Client: The target is a type II toxin-antitoxin system RelE/ParE family toxin from Alphaproteobacteria.

Target sequence: MPHRVIYQPKAEDDLQKIITYIIERSGSAETAYQYVDRIKVFCDSFVTFPRRGTKRDDLRPGLRITNFERRVTIAFTVVNEIIFIARIFYAGRDVDRYFYEPLNDSEHDG

Starting minibinder: MEEDFKKLQKLPPEKREDLLAEIFKKYVKVDEEGQIDAETIVKFANVLAKKFPELMDLLVEFLHKKYN

Here is the predicted structure of the unmutated complex.
């Protein structure tokens, strides 16, 4: 079967930011590209398991959100066996504290 | 939309990419950041899958070239 996973422009930008971030932390482009490759392999699985993750129809009809390891949140939709990746959020949700912050707190009341 | 896909089907394979791009622009909404409108791509892809399934690979290749 031909590739049926399409990374939309914002998701491509998200992946580039992840590459830059990992290069900064690890000093290794190889490490960064290997990590992004693992993310892409994980996204390929949505073709076989499109019901993965949590439905977020409240944000956008048909939107699904799932995590790759604890650091990456992938927002995608399924259209007639084509998977459209809308966004890929990295770094444990420092960017989005509303939803994903189950354990990540600078605790004020213990 | 079906008439446009019939025209596409009649073209030699090497000329289909340009016409598909025109048809895609006609029916599928894309915002200024390049994100695809879900409702219009669903309708577009459903017609292809049901009535012109041999053109689905062409759509996927077009999307890869446009976005990847």
């Amino acid at each position: 079967m031909p590739h049926r996973v399409i990374y939309q422009p914002k998701a491509e930008d998200d992946l580039q930011k992840i590459i830059t971030y990992i290069i900064e932390r690890s000093g290794s482009a190889e490490t960064a590209y290997q990590y992004v490759d693992r993310i892409k392999v994980f996204c390929d699985s949505f073709v076989t398991f499109p019901r993965r993750g949590t439905k977020r129809d409240d944000l956008r009809p048909g939107l699904r959100i799932t995590n790759f390891e604890r650091r990456v949140t992938i927002a995608f939709t399924v259209v007639n066996e084509i998977i459209f990746i809308a966004r890929i959020f990295y770094a444990g949700r420092d960017v989005d504290r509303y939803f994903y912050e189950p354990l990540n707190d600078s605790e004020h009341d213990g | 939309m079906e008439e446009d896909f019939k025209k596409l089907q009649k073209l030699p394979p090497e000329k289909r990419e340009d016409l598909l791009a025109e048809i895609f622009k006609k029916y599928v909404k894309v915002d200024e950041e390049g994100q695809i409108d879900a409702e219009t791509i669903v309708k577009f892809a459903n017609v292809l899958a049901k009535k012109f399934p041999e053109l689905m690979d062409l759509l996927v290749e077009f999307l890869h070239k446009k976005y990847n």

Consultant: Nothing here rests on measurement, since the structures and outcomes alike are computed predictions.

Client: What does V60L do to the binder?

Consultant: It comes out behind in the prediction. V60, on helix 4, only grazes the target's H3 and I82, and with leucine the model finds no reliable placement. The longer side chain may not fit, though that is an inference. Valine stays.

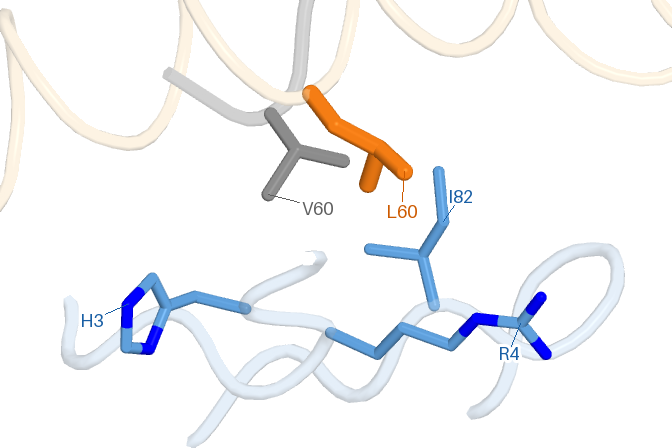
V60L is shown near the target's H3, R4 and I82, with the old side chain gray, the new one orange and target residues blue. The close-ups each come from a single predicted structure, whose polar contacts are dashed; the text follows the consensus of the predictions, so the two can differ.

Client: And Q35D, in the binder's loop?

Consultant: Predicted affinity holds about level. Glutamine rests against the target's Q8 and K10 and hydrogen bonds to the backbone of K10 and A86. Aspartate keeps the K10 contacts and adds a salt bridge there, but gives up Q8 and A86. The gain and losses seem to cancel, and Q35 remains.

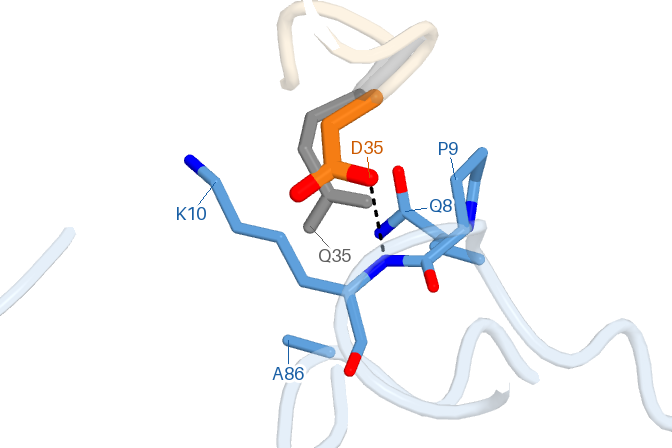
Q35D is shown with the target's Q8, P9, K10 and A86.

Client: How does A45I fare?

Consultant: It is superior by the score. Alanine, on helix 3, hardly reaches the target's V79 and N80, whereas isoleucine fits against both and also meets F84. The larger nonpolar group probably covers hydrophobic surface that a methyl leaves exposed. A45I joins the running best.

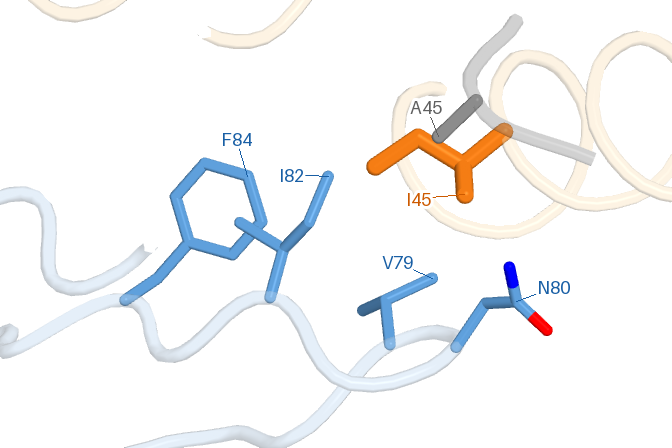
A45I appears beside the target's V79, N80, I82 and F84.

Client: What about L63V, on helix 4?

Consultant: Predicted affinity falls. The binder's leucine spans the target's I6 and F84, while the shorter valine reaches only I6. The binder's H64 also loses its hydrogen bond to the backbone of the target's H3. Leucine's reach appears to matter, so it is kept.

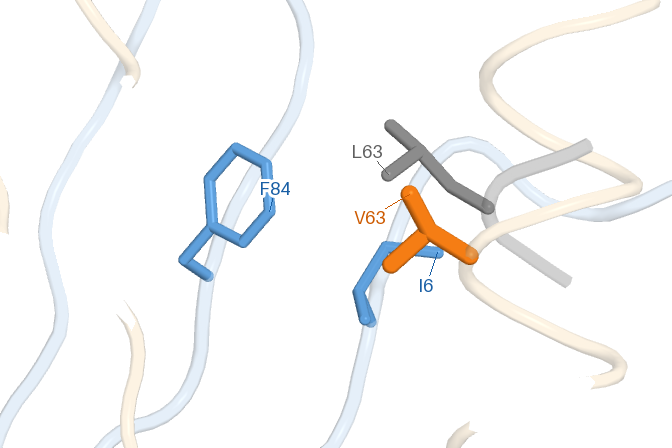
L63V is drawn with the target's I6 and F84.

Client: What happens with I36D?

Consultant: That variant comes out far behind in the prediction. I36, in the loop, bonds through its backbone to the target's Q8 and lays its side chain on F84. With aspartate, no trustworthy arrangement emerges. A charge is probably a poor substitute for a nonpolar group against that aromatic ring, and I36 stays.

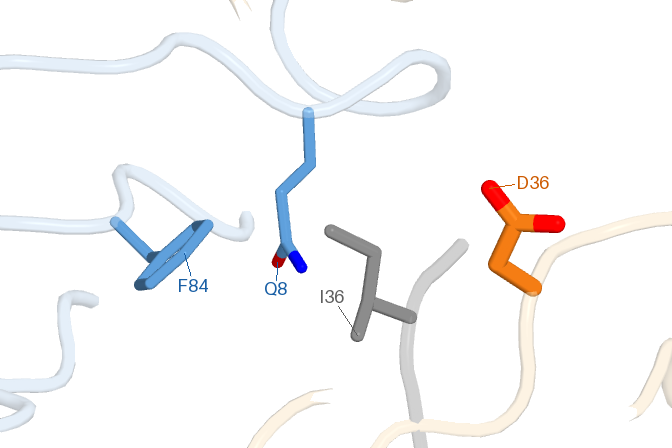
I36D is shown near the target's Q8 and F84.

Client: How about N68L, at the binder's C terminus?

Consultant: It is inferior by the score. Asparagine hydrogen bonds to the target's E12, which leucine's side chain cannot do, and leucine finds no lasting contact in exchange. Losing the polar link is the likely cost. The running best keeps N68.

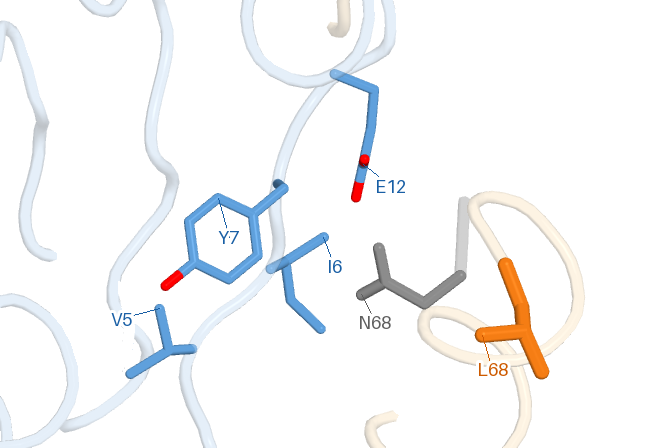
N68L appears with the target's V5, I6, Y7 and E12.

Client: What does the charge reversal D57K do?

Consultant: The prediction is essentially unchanged. D57, on helix 4, forms a salt bridge with the target's R4, while lysine has no stable partner on the target. The bridge therefore seems to contribute little, perhaps because water competes for both charges. D57 is retained.

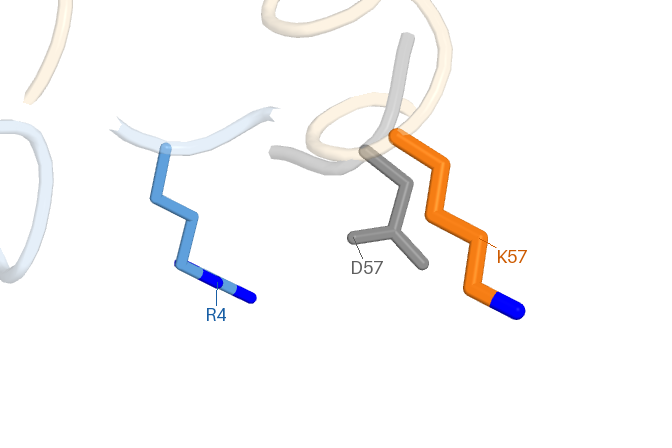
D57K is drawn beside the target's R4.

Client: And L59F, on the same helix?

Consultant: The variant is about even by the score. Leucine only skims the target's I82, and phenylalanine sits more fully against it. The contacts do not explain why this brings no benefit, and L59 stays.

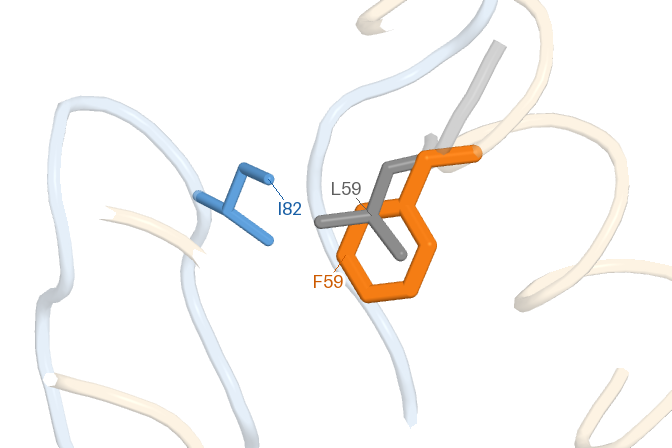
L59F is shown next to the target's I82.

Client: Where does I36Y land?

Consultant: Behind the running best in the prediction. Tyrosine preserves the backbone bond to the target's Q8 and the contact with F84, and also leans on Q8. Elsewhere the binder's I45 gains the target's I82, but its Y67 leaves I6 and its N68 loses the bond to E12. The ring may shift the binder at the expense of its C-terminal end. With aspartate also trailing, a compact nonpolar group looks preferable, and I36 remains.

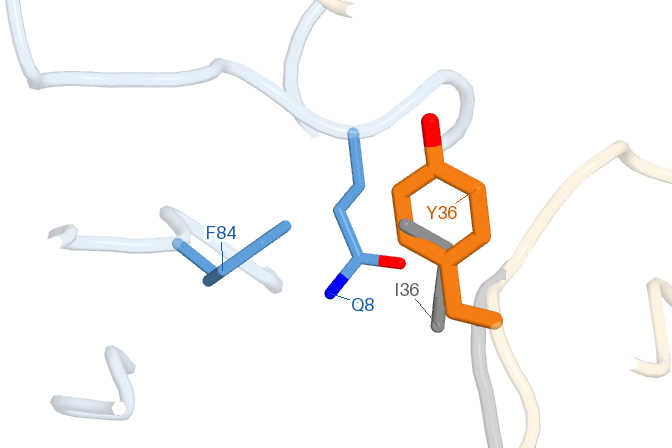
I36Y appears with the target's Q8 and F84.

Client: What is the result for H64F?

Consultant: Predicted affinity falls sharply. H64, on helix 4, hydrogen bonds to the backbone of the target's H3 and nestles against H3 and I6. Phenylalanine offers a ring with no bonding atoms and merely brushes V5 and I6. The binder's N68 also loses its bond to the target's E12. The missing hydrogen bonds probably matter, and the change is dropped.

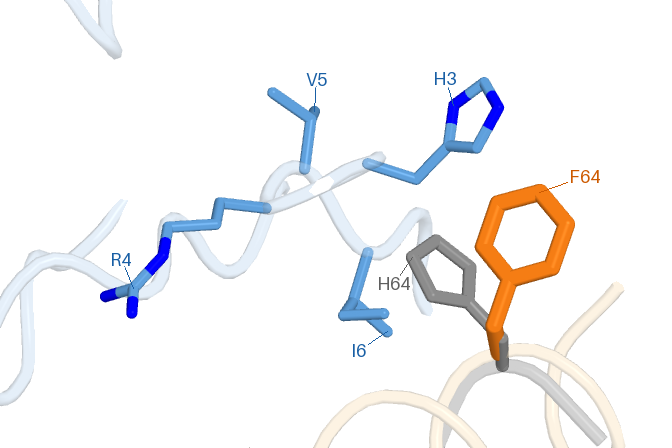
H64F is drawn with the target's H3, R4, V5 and I6.

Client: How does A38F compare?

Consultant: Predicted affinity rises. Alanine, on helix 3, makes only glancing contact with the target's P61. Phenylalanine lies across P61 and G62 in a target loop and reaches the strand residues T77 and V79. A broad ring plausibly suits this largely nonpolar patch, extending the interface. The running best now carries A38F/A45I.

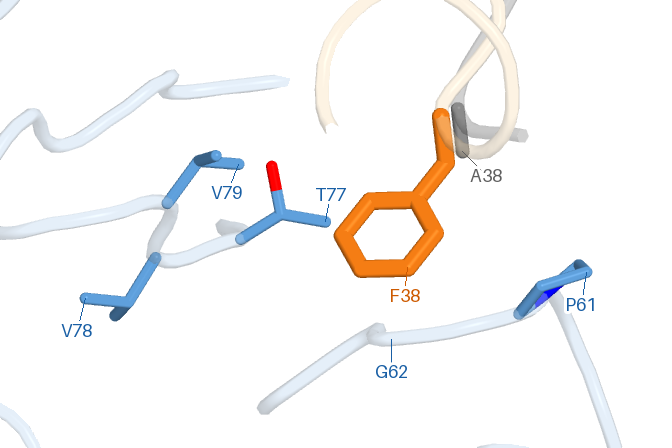
A38F is shown against the target's P61, G62, T77, V78 and V79.

Client: What about H64V?

Consultant: By the score, it is inferior. Valine loses histidine's bond and contact with the target's H3 and scarcely meets I6. The binder's F38 also trades the target's P61, G62 and V79 for the target's L63. Like phenylalanine, valine has no polar group to offer the H3 backbone, which may explain both results. It is not kept.

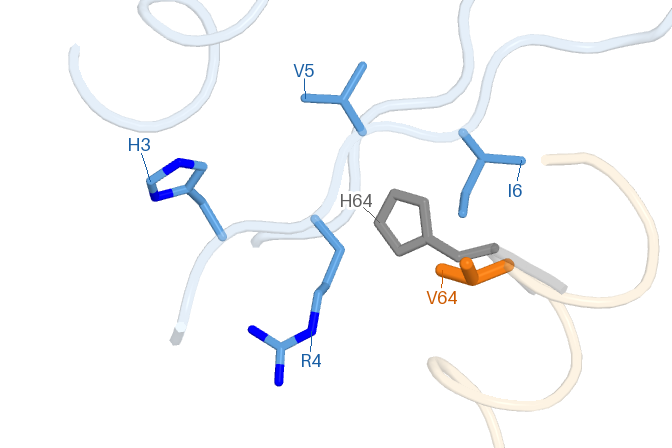
H64V appears beside the target's H3, R4, V5 and I6.

Client: And H64N?

Consultant: This one comes out ahead in the prediction. Asparagine keeps histidine's backbone bond and contact with the target's H3, though it no longer reaches I6. The binder's V60 now meets the target's P2, its N68 bonds to the backbone of V5, and its I36 takes over from Q35 in resting on Q8. I infer that a smaller hydrogen-bond donor preserves the anchor while letting helix 4 settle more closely. The running best becomes A38F/A45I/H64N.

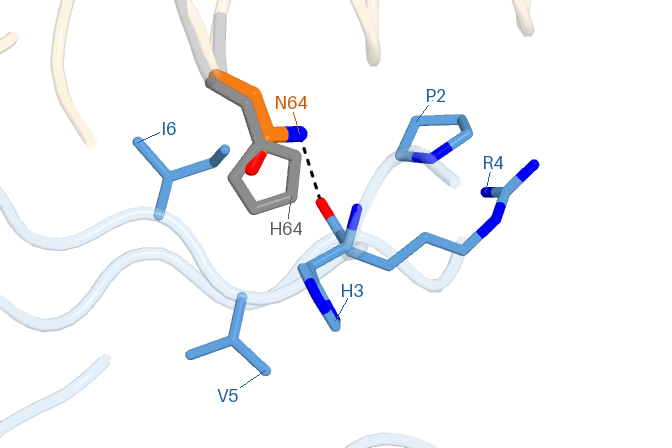
H64N is drawn with the target's P2, H3, R4, V5 and I6.

Client: What does E61D do?

Consultant: Predicted affinity hardly moves. The binder's E61, on helix 4, only grazes the target's P2, and the shorter aspartate has no persistent contact. The binder's V60 loses P2 as well, at no evident cost. E61 stays.

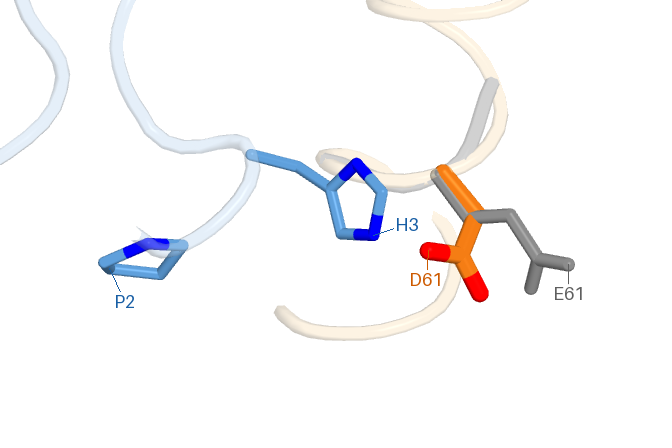
E61D is shown near the target's P2 and H3.

Client: How does N64E turn out?

Consultant: It is far inferior by the score. Glutamate still touches the target's H3 but loses the backbone bond. The binder's F38 moves from the target's P61 and G62 to the target's L63, and the binder's D57 loses its bridge to R4. New contacts from the binder's Q35 and A49 to the target's Q8 and N80 do not compensate. Histidine and asparagine can donate a hydrogen bond, while charged glutamate, valine and phenylalanine cannot, so a donor seems to be the requirement. N64 is kept.

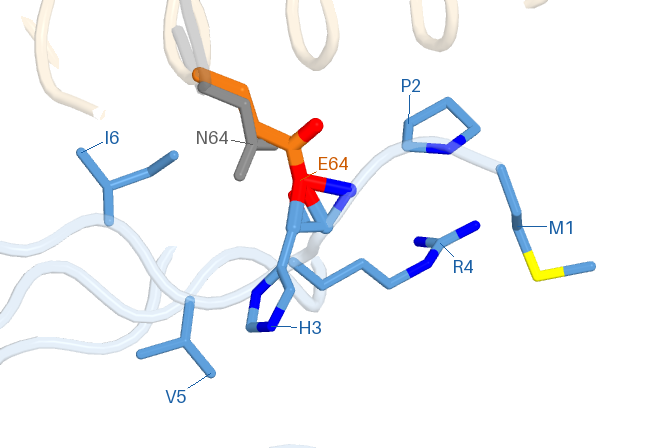
N64E appears with the target's M1, P2, H3, R4, V5 and I6.

Client: What about E61N?

Consultant: It ties, roughly, in the prediction. Asparagine has the same faint contact with the target's P2 as glutamate, so the negative charge appears dispensable. The running best is unchanged.

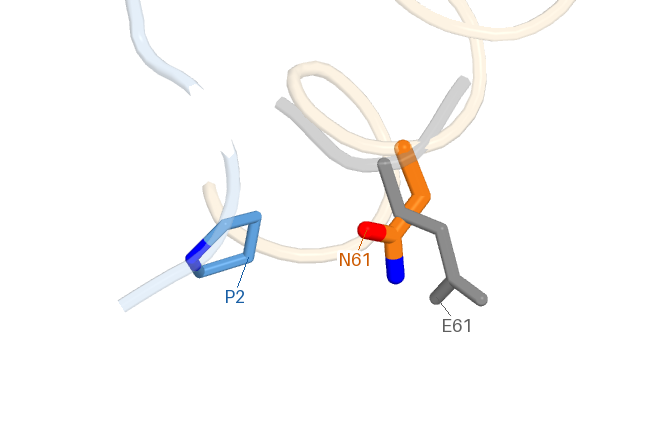
E61N is drawn beside the target's P2.

Client: And E61R?

Consultant: The score shows no real difference. Arginine, like glutamate, only skims the target's P2. Acidic, neutral and basic side chains all fare alike, suggesting that this binder position mostly faces solvent. E61 remains.

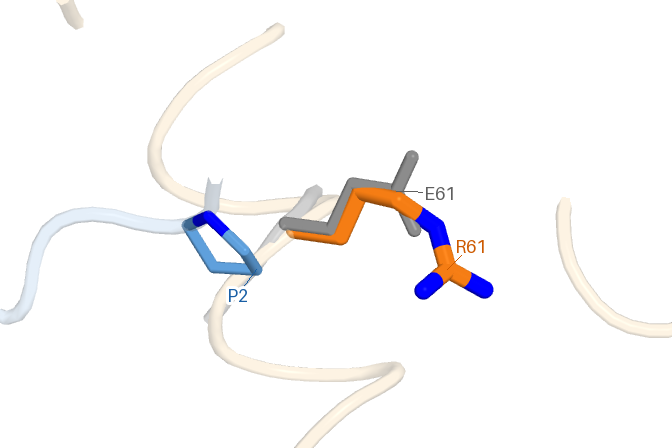
E61R is shown next to the target's P2.

Client: What happens with N68Q?

Consultant: Predicted affinity falls. In the running best, N68 hydrogen bonds to the backbone of the target's V5 and Y7 and rests against I6. Glutamine loses all of this and only brushes E12. Its extra methylene probably puts the amide out of register. Since leucine also trails, both polarity and length seem to count, and N68 stays.

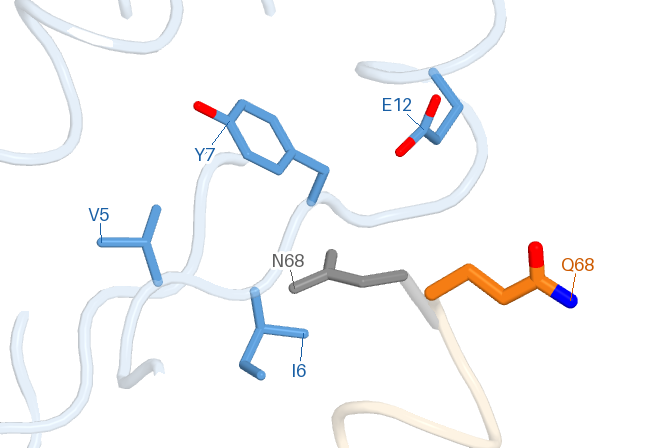
N68Q appears with the target's V5, I6, Y7 and E12.

Client: Which design is the best overall?

Consultant: The one carrying A38F/A45I/H64N. It comes out far ahead of the start in the prediction, and its interface is modelled with confidence.

Final sequence: MEEDFKKLQKLPPEKREDLLAEIFKKYVKVDEEGQIDFETIVKFINVLAKKFPELMDLLVEFLNKKYN

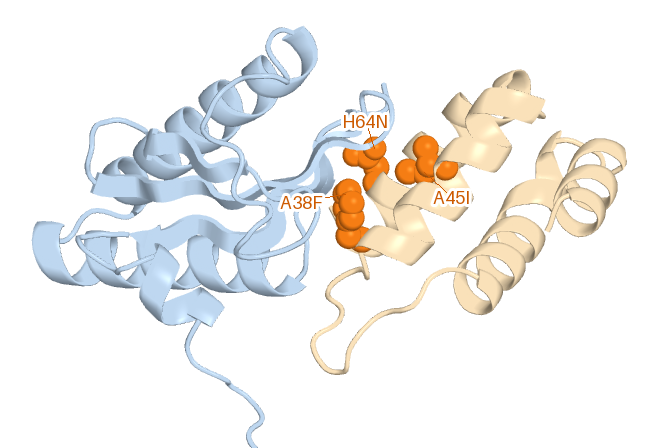
The whole final complex is shown with the target pale blue, the binder pale orange and the side chains that differ from the start as orange spheres.

Client: What does this target want from a binder?

Consultant: The predictions favor nonpolar coverage of the target's I6, V79, I82 and F84, together with short polar side chains that bond to its N-terminal backbone.

On the binder's helix 3, that means an aromatic ring at 38 to cover the target's P61, G62, T77 and V79, and isoleucine at 45 to meet V79, N80 and F84. The binder's I41 and V42 also contact this surface, though no variant tests them. In the binder's loop, I36 supplies a compact nonpolar group against the target's F84 and a backbone bond to Q8, while E33 and Q35 engage the target's K10.

On helix 4, the predictions favor valine at 60 and leucine at 63, with the untested Y67 resting on the target's I6 and P9. Position 64 does best with a small hydrogen-bond donor for the target's H3 backbone, and 68 with asparagine for the backbone of V5 and Y7. Binder positions 35, 57, 59 and 61 tolerate the changes tried without gaining from them.

The predictions argue against an acidic or bulky aromatic side chain at binder position 36, lengthening 60, shortening 63, a side chain unable to donate a hydrogen bond at 64, and a nonpolar or longer one at 68.